# Binding a putative Actinomyces sensory transduction regulator

The target is a putative bacterial sensory transduction regulator from Actinomyces.

Target sequence: MAWWNEPAGDQTPQVTIDRVAAWFDDNGFTYTRKQDDSAIVAGFDEYSYVVAIVDENLLAIYARSWLNLPEDADVTVTLRDLLNTLNRSQAIPSLSSFVDDDGRQVAAEVAVSVAEGLNDAQLANILDTSLQVIIANFEELGEIVNRGQNIQGAGQ

Starting minibinder: SLISEAANYMLQSLNDSGGLEALLERGDDKFPSVDELLEIGREEFGFSDETVDDLRKKYEDAVEKYPDDPVKIRRAKRFVRNVIENAELFLN

The two are predicted to dock like this:
Amino acid sequence: MAWWNEPAGDQTPQVTIDRVAAWFDDNGFTYTRKQDDSAIVAGFDEYSYVVAIVDENLLAIYARSWLNLPEDADVTVTLRDLLNTLNRSQAIPSLSSFVDDDGRQVAAEVAVSVAEGLNDAQLANILDTSLQVIIANFEELGEIVNRGQNIQGAGQ
Amino acid sequence: SLISEAANYMLQSLNDSGGLEALLERGDDKFPSVDELLEIGREEFGFSDETVDDLRKKYEDAVEKYPDDPVKIRRAKRFVRNVIENAELFLN
């Protein structure tokens, strides 16, 4: 019997940080590995990324944008509504906001089950597609903020 | 764009909140400099020289491209800071 009858391990090997790192190497991205091989941290295309493998079953990609938004209540509610609108219009990424010492920030997340493993083409496609959609969302949000700055500057 | 109504709401909220002025008033004195952040990356998290040089170049390129735009310069510093903060959260 052909490929469809074989155990997943023979055709879709386990997803490991080594394989994720190889993909980063193939694309010329710099990165730093966690010592226990559970995660990679990287920065490129002006955004910060974490790629992690959780419980051998989940490939998680977490990213942060460079937005430093005001914490005002009106901005908070409006950002939440914008992110909800984006999340409802797309399967990935999931967008969220949080507050740190520098203001209100936006993060993106993609999570994919890898319990049955992936071949190299599947892994590359998931990583590449996830980064593309994350960057597209962050660039759209950045453009909204940039337009607000330009309006404020013109109104001086 | 396909999200233009939500974007217009966000623009109005930024304008009402004093968005540009609020962003400018968030001083860098709360946070380490880019040079200090990159040294932390090298010393505490094992960033390679290539990683440090790459992150520094991205910050410096933004400063060169937008020398009169303090908000965009601050965003470029935030990029470097995000990489270090992710390292602090996920590499320890």

All structures and binding outcomes here are computed predictions, and none has been measured.

## Binder helices 1 and 4

The first trial, N15V, replaces binder Asn15, which rests against target Ile151. The binder carrying it is predicted to underperform the starting design, which remains the baseline, the best design so far. The variant has no reliable pose, so contacts cannot explain the loss, though valine is generally a poor helix former.

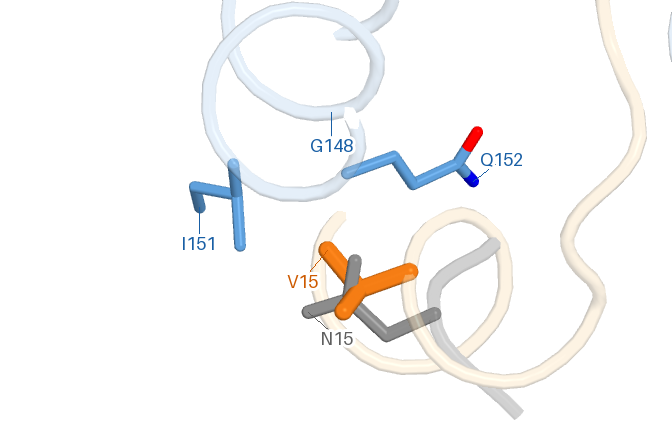
N15V, with the old side chain gray, the new one orange, and target Gly148, Ile151 and Gln152 blue. These views use one predicted model apiece and draw its polar contacts as dashes; the text counts only contacts that most of the models share.

T51V alters binder Thr51, which only grazes target Thr30 and Tyr31. The predicted consequence for complex formation is a gain, and the mutation is kept. Val51 settles against both residues, suggesting that a methyl in place of the hydroxyl fits better here, although contacts also shift elsewhere.

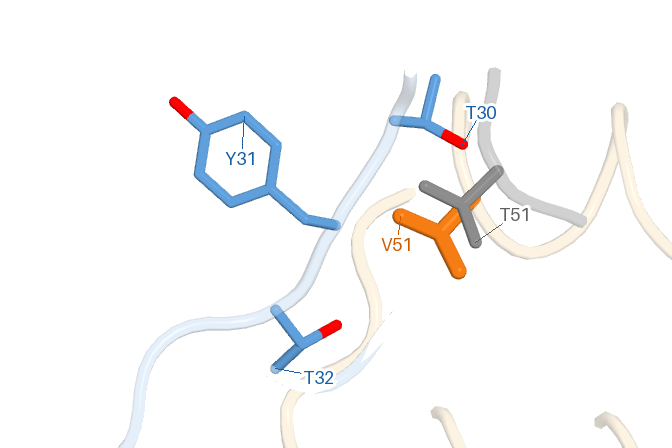
T51V beside target Thr30, Tyr31 and Thr32.

## Around the target's Asp102 and Arg64

R26M/R81I replaces two binder arginines: Arg26 hydrogen-bonds to the backbone of target Asp102, and Arg81 forms a salt bridge with its side chain. Predicted binding is far worse than the baseline's, and both arginines stay. No dependable pose emerges. This acidic target loop probably needs positive partners, but the trial cannot apportion the loss.

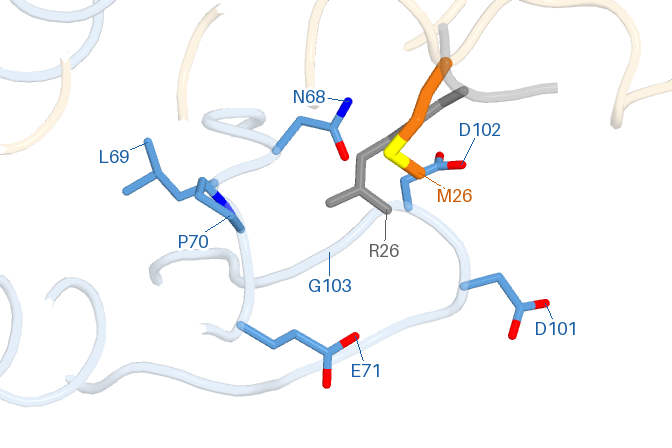
R26M near target Asn68, Glu71, Asp101 and Asp102.

N86D changes Asn86 in binder helix 5, which hydrogen-bonds to target Ser48 and Arg64 and touches Val50 and Tyr62. Modelling estimates that the mutation boosts binding, so it joins the baseline. Asp86 retains the Ser48 bond and Val50 contact and forms a salt bridge with Arg64. Adding a complementary charge with little change in shape is the likely benefit.

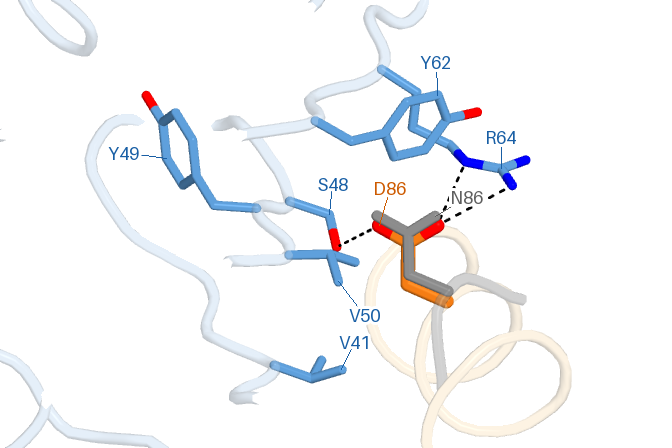
N86D among target Ser48, Val50, Tyr62 and Arg64.

## Binder helices 1, 2 and 5

M10V/R75F alters binder Met10, nestled among target Leu69, Thr78, Leu79 and Leu82, and binder Arg75, which lies against target Trp66. This variant's interface is computed to bind far worse, and neither mutation is kept. Phe75 still meets Trp66, while Val10 touches only target Leu82 and Ile144. Valine plausibly underfills a hydrophobic pocket, though losing Arg75 may also matter.

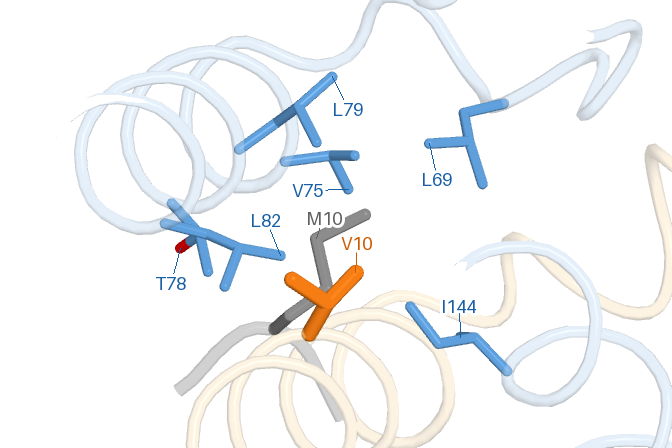
M10V amid target Leu69, Thr78, Leu79, Leu82 and Ile144.

Next comes E21Y/R26Y/R75Y/A87V. Binder Glu21 has no lasting target contact, Arg26 bonds to the backbone of target Asp102, Arg75 leans on target Trp66, and Ala87 skims target Val41. With these mutations, interaction is predicted to be strongly disfavoured, and the baseline stands. The complex cannot be modelled with confidence. Both arginines were also replaced in earlier large losses, which casts suspicion on their removal without isolating either.

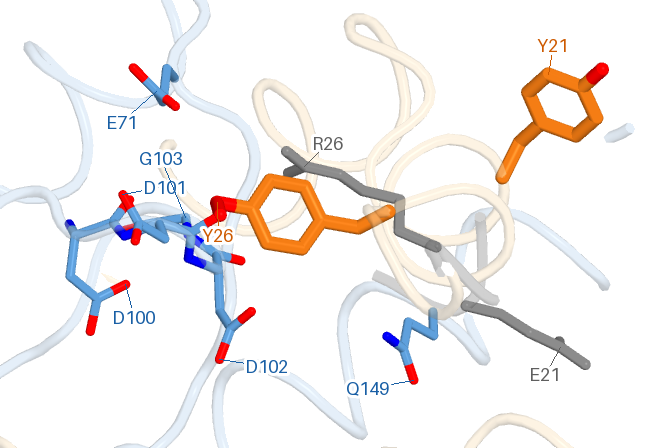
R26Y and E21Y with target Glu71, Asp101, Asp102 and Gln149.

A6M lengthens binder Ala6, which just reaches target Leu82. The binder carrying it is predicted to match the baseline, so alanine stays. Met6 spreads across target Asp81, Leu82 and Thr85. Contact with this partly polar surface may be worth too little to repay the cost of ordering a flexible side chain.

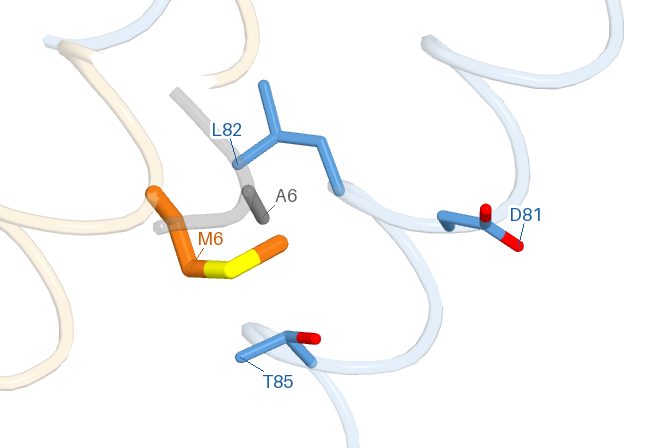
A6M beside target Asp81, Leu82 and Thr85.

R78M replaces binder Arg78, which lies against target Trp66 and forms a salt bridge with Asp102. The computed effect on complex formation is negligible, and the baseline is unchanged. Met78 keeps the Trp66 contact but loses the bridge. That bridge seems dispensable, perhaps because other binder arginines still face the acidic loop.

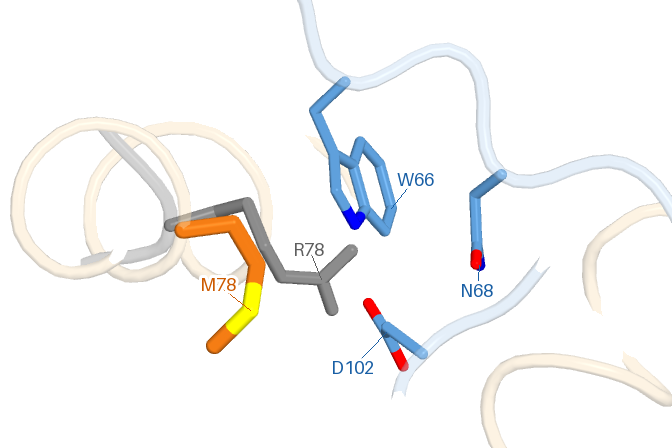
R78M with target Trp66, Asn68 and Asp102.

A7I/F31Y changes binder Ala7, against target Ile144, and binder loop residue Phe31, against target Asp101 and Asp102. Predicted binding is on par with the baseline, and neither mutation is adopted. Ile7 touches the same partner, while Tyr31 gains a hydrogen bond to Asp101 but leaves Asp102. The new bond may merely replace one made with water.

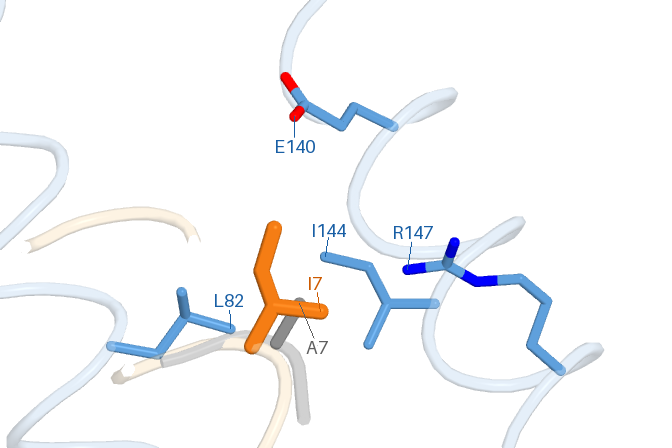
A7I near target Leu82, Glu140, Ile144 and Arg147.

Y9A/S13A/G18D/V51T combines three new mutations with a return to threonine at position 51. Binder Tyr9 touches target Thr78, Ser13 touches target Val75, Gly18 has no consistent partner, and Val51 meets target Thr30 and Tyr31. Interaction is predicted to be favoured in this variant, which becomes the baseline.

Ala9 keeps its Thr78 contact, Ala13 meets target Asp74 as well as Val75, Asp18 brushes target Asp72, and Thr51 makes only glancing contacts. The first three substitutions may stabilize the binder's helices, but no single mutation can take the credit.

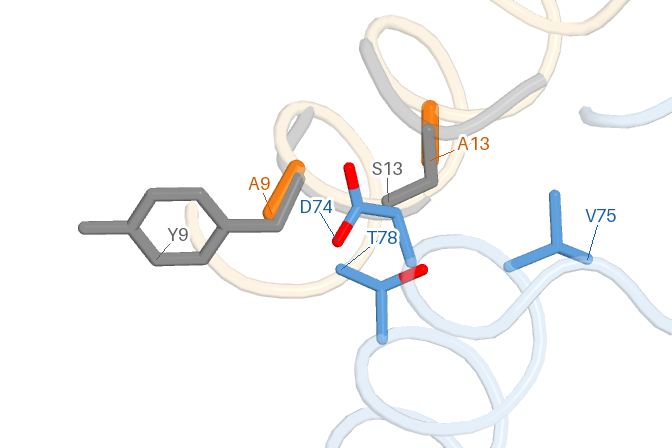
S13A and Y9A facing target Asp74, Val75 and Thr78.

## The target's strands and its Thr30 loop

D86L replaces binder Asp86, which touches target Val41 and Val50, hydrogen-bonds to Ser48 and pairs with Arg64. Modelling estimates that it diminishes binding, so aspartate stays. Leu86 contacts target Ser48, Tyr49, Val50, Tyr62 and Arg64 but makes neither polar interaction. Broader packing apparently cannot replace them, consistent with aspartate's earlier advantage over asparagine.

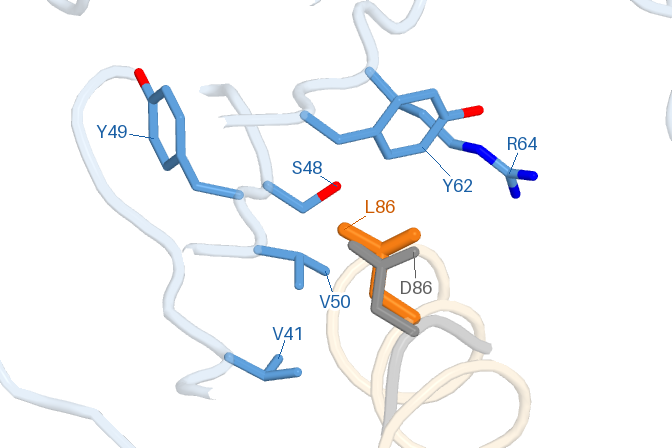
D86L among target Ser48, Tyr49, Val50, Tyr62 and Arg64.

T51V is now tried on the current baseline, where binder Thr51 lightly brushes target Thr30, Tyr31 and Thr32. The interface is computed to bind about as well as before, and threonine remains. Val51 again fits against Thr30 and Tyr31. The contacts do not explain why the earlier gain fails to recur; it may depend on the surrounding sequence.

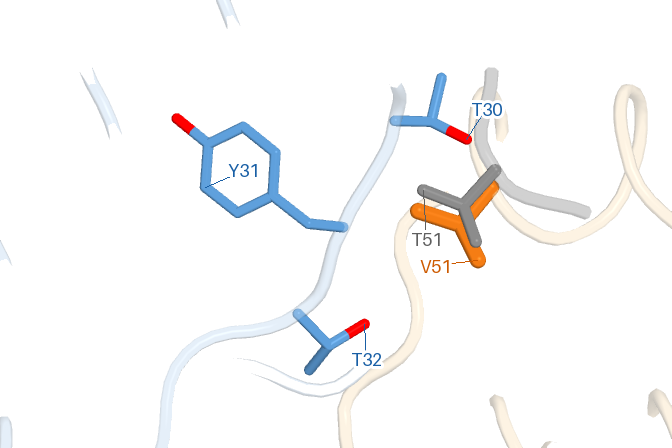
T51V alongside target Thr30, Tyr31 and Thr32.

## The target's helices and neighbouring loops

M10F/T51V pairs that mutation with a change to binder Met10, which now contacts target Thr78 and Leu79. The binder carrying both is predicted to outperform the baseline and replaces it. Phe10 keeps those partners and adds target Leu69, Leu82, Ile144 and Val145, while Val51 sits as before.

Because T51V alone made no clear difference on this baseline, M10F probably drives the gain. The aromatic ring seems to fill the hydrophobic pocket between the target's helices, which also fits the loss predicted for the variant carrying the smaller Val10.

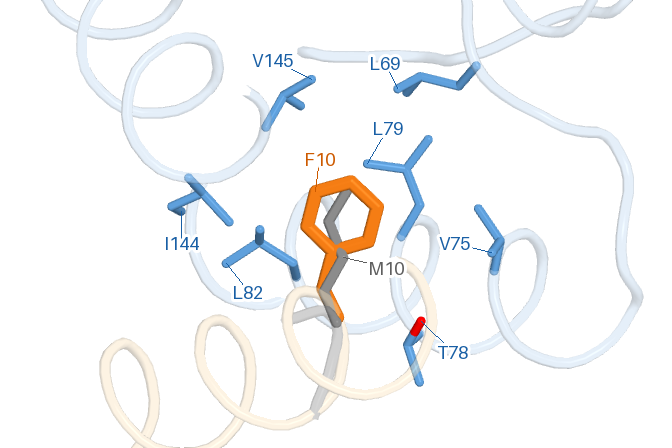
M10F amid target Leu69, Thr78, Leu79, Leu82, Ile144 and Val145.

L20A shortens Leu20 in binder helix 2, which lies against target Pro70, Gln149 and Gln152. The predicted consequence for complex formation is a loss, so leucine is retained. Ala20 scarcely reaches Pro70, and binder Arg26 shifts from target Asp102 to Asp101. Leucine's bulk likely helps span the gap between the target's loop and helix.

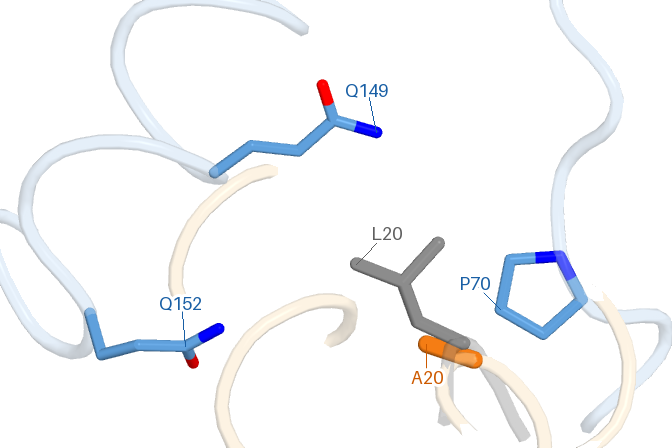
L20A with target Pro70, Gln149 and Gln152.

A13V/S17M/F31Y/R81M involves two patches. Binder Ala13 touches target Asp74, Val75 and Thr78, while Ser17 hydrogen-bonds to target Asp72 and, through its backbone, Gln152. Binder Phe31 rests on target Asp101 and Asp102, and Arg81 forms salt bridges with both. Predicted binding is worse than the baseline's, and all four mutations are dropped.

Val13 keeps the same neighbours, Met17 trades the Asp72 bond for packing against target Pro70, Asp72 and Val75, and Tyr31 hydrogen-bonds to the acidic loop. Met81 only grazes Asp102. The lost salt bridges are a plausible cause, though the other mutations may contribute.

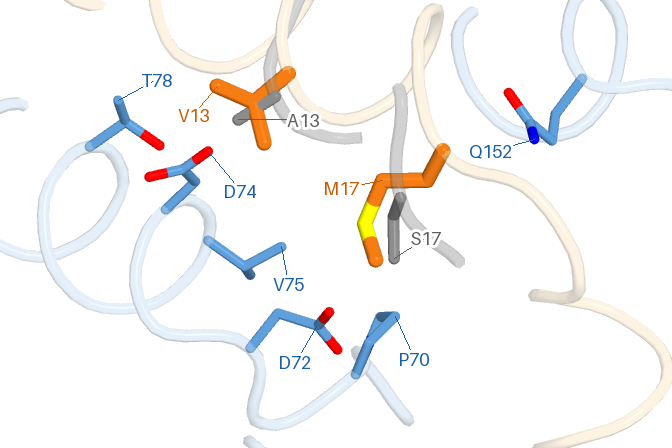
S17M and A13V near target Pro70, Asp72, Asp74, Val75, Thr78 and Gln152.

## The whole interface

The best design in the series comes from the M10F/T51V trial and differs from the start by Y9A/M10F/S13A/G18D/T51V/N86D. It is predicted to bind far better than the starting design, with a confidently modelled interface.

Final sequence: SLISEAANAFLQALNDSDGLEALLERGDDKFPSVDELLEIGREEFGFSDEVVDDLRKKYEDAVEKYPDDPVKIRRAKRFVRNVIEDAELFLN

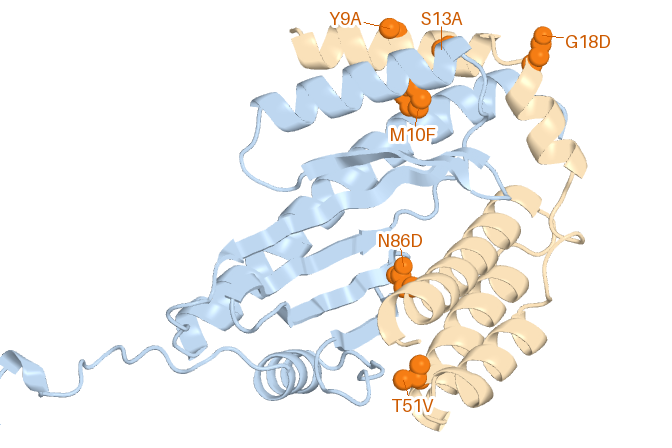
The final complex, with the target pale blue, the binder pale orange, and side chains that differ from the start as orange spheres.

The predictions favour a large hydrophobic side chain at binder position 10, with phenylalanine the best tried, to fill the pocket between the target's helices. They favour aspartate at 86, where it can engage both Ser48 and Arg64 of the target, and leucine's reach at 20. Arginines at 26 and 81, facing the target's acidic loop, and at 75, against target Trp66, appear worth keeping, although that evidence comes only from combined mutations. Valine at 51 helps in one setting and is neutral in another.

The changes to avoid, by these predictions, are shrinking binder positions 10 or 20, placing valine at 15, and trading the charges at 81 or 86 for hydrophobic side chains. Extra bulk at 6 or 7 and an added hydroxyl at 31 bring no expected gain in binding in the variants tried.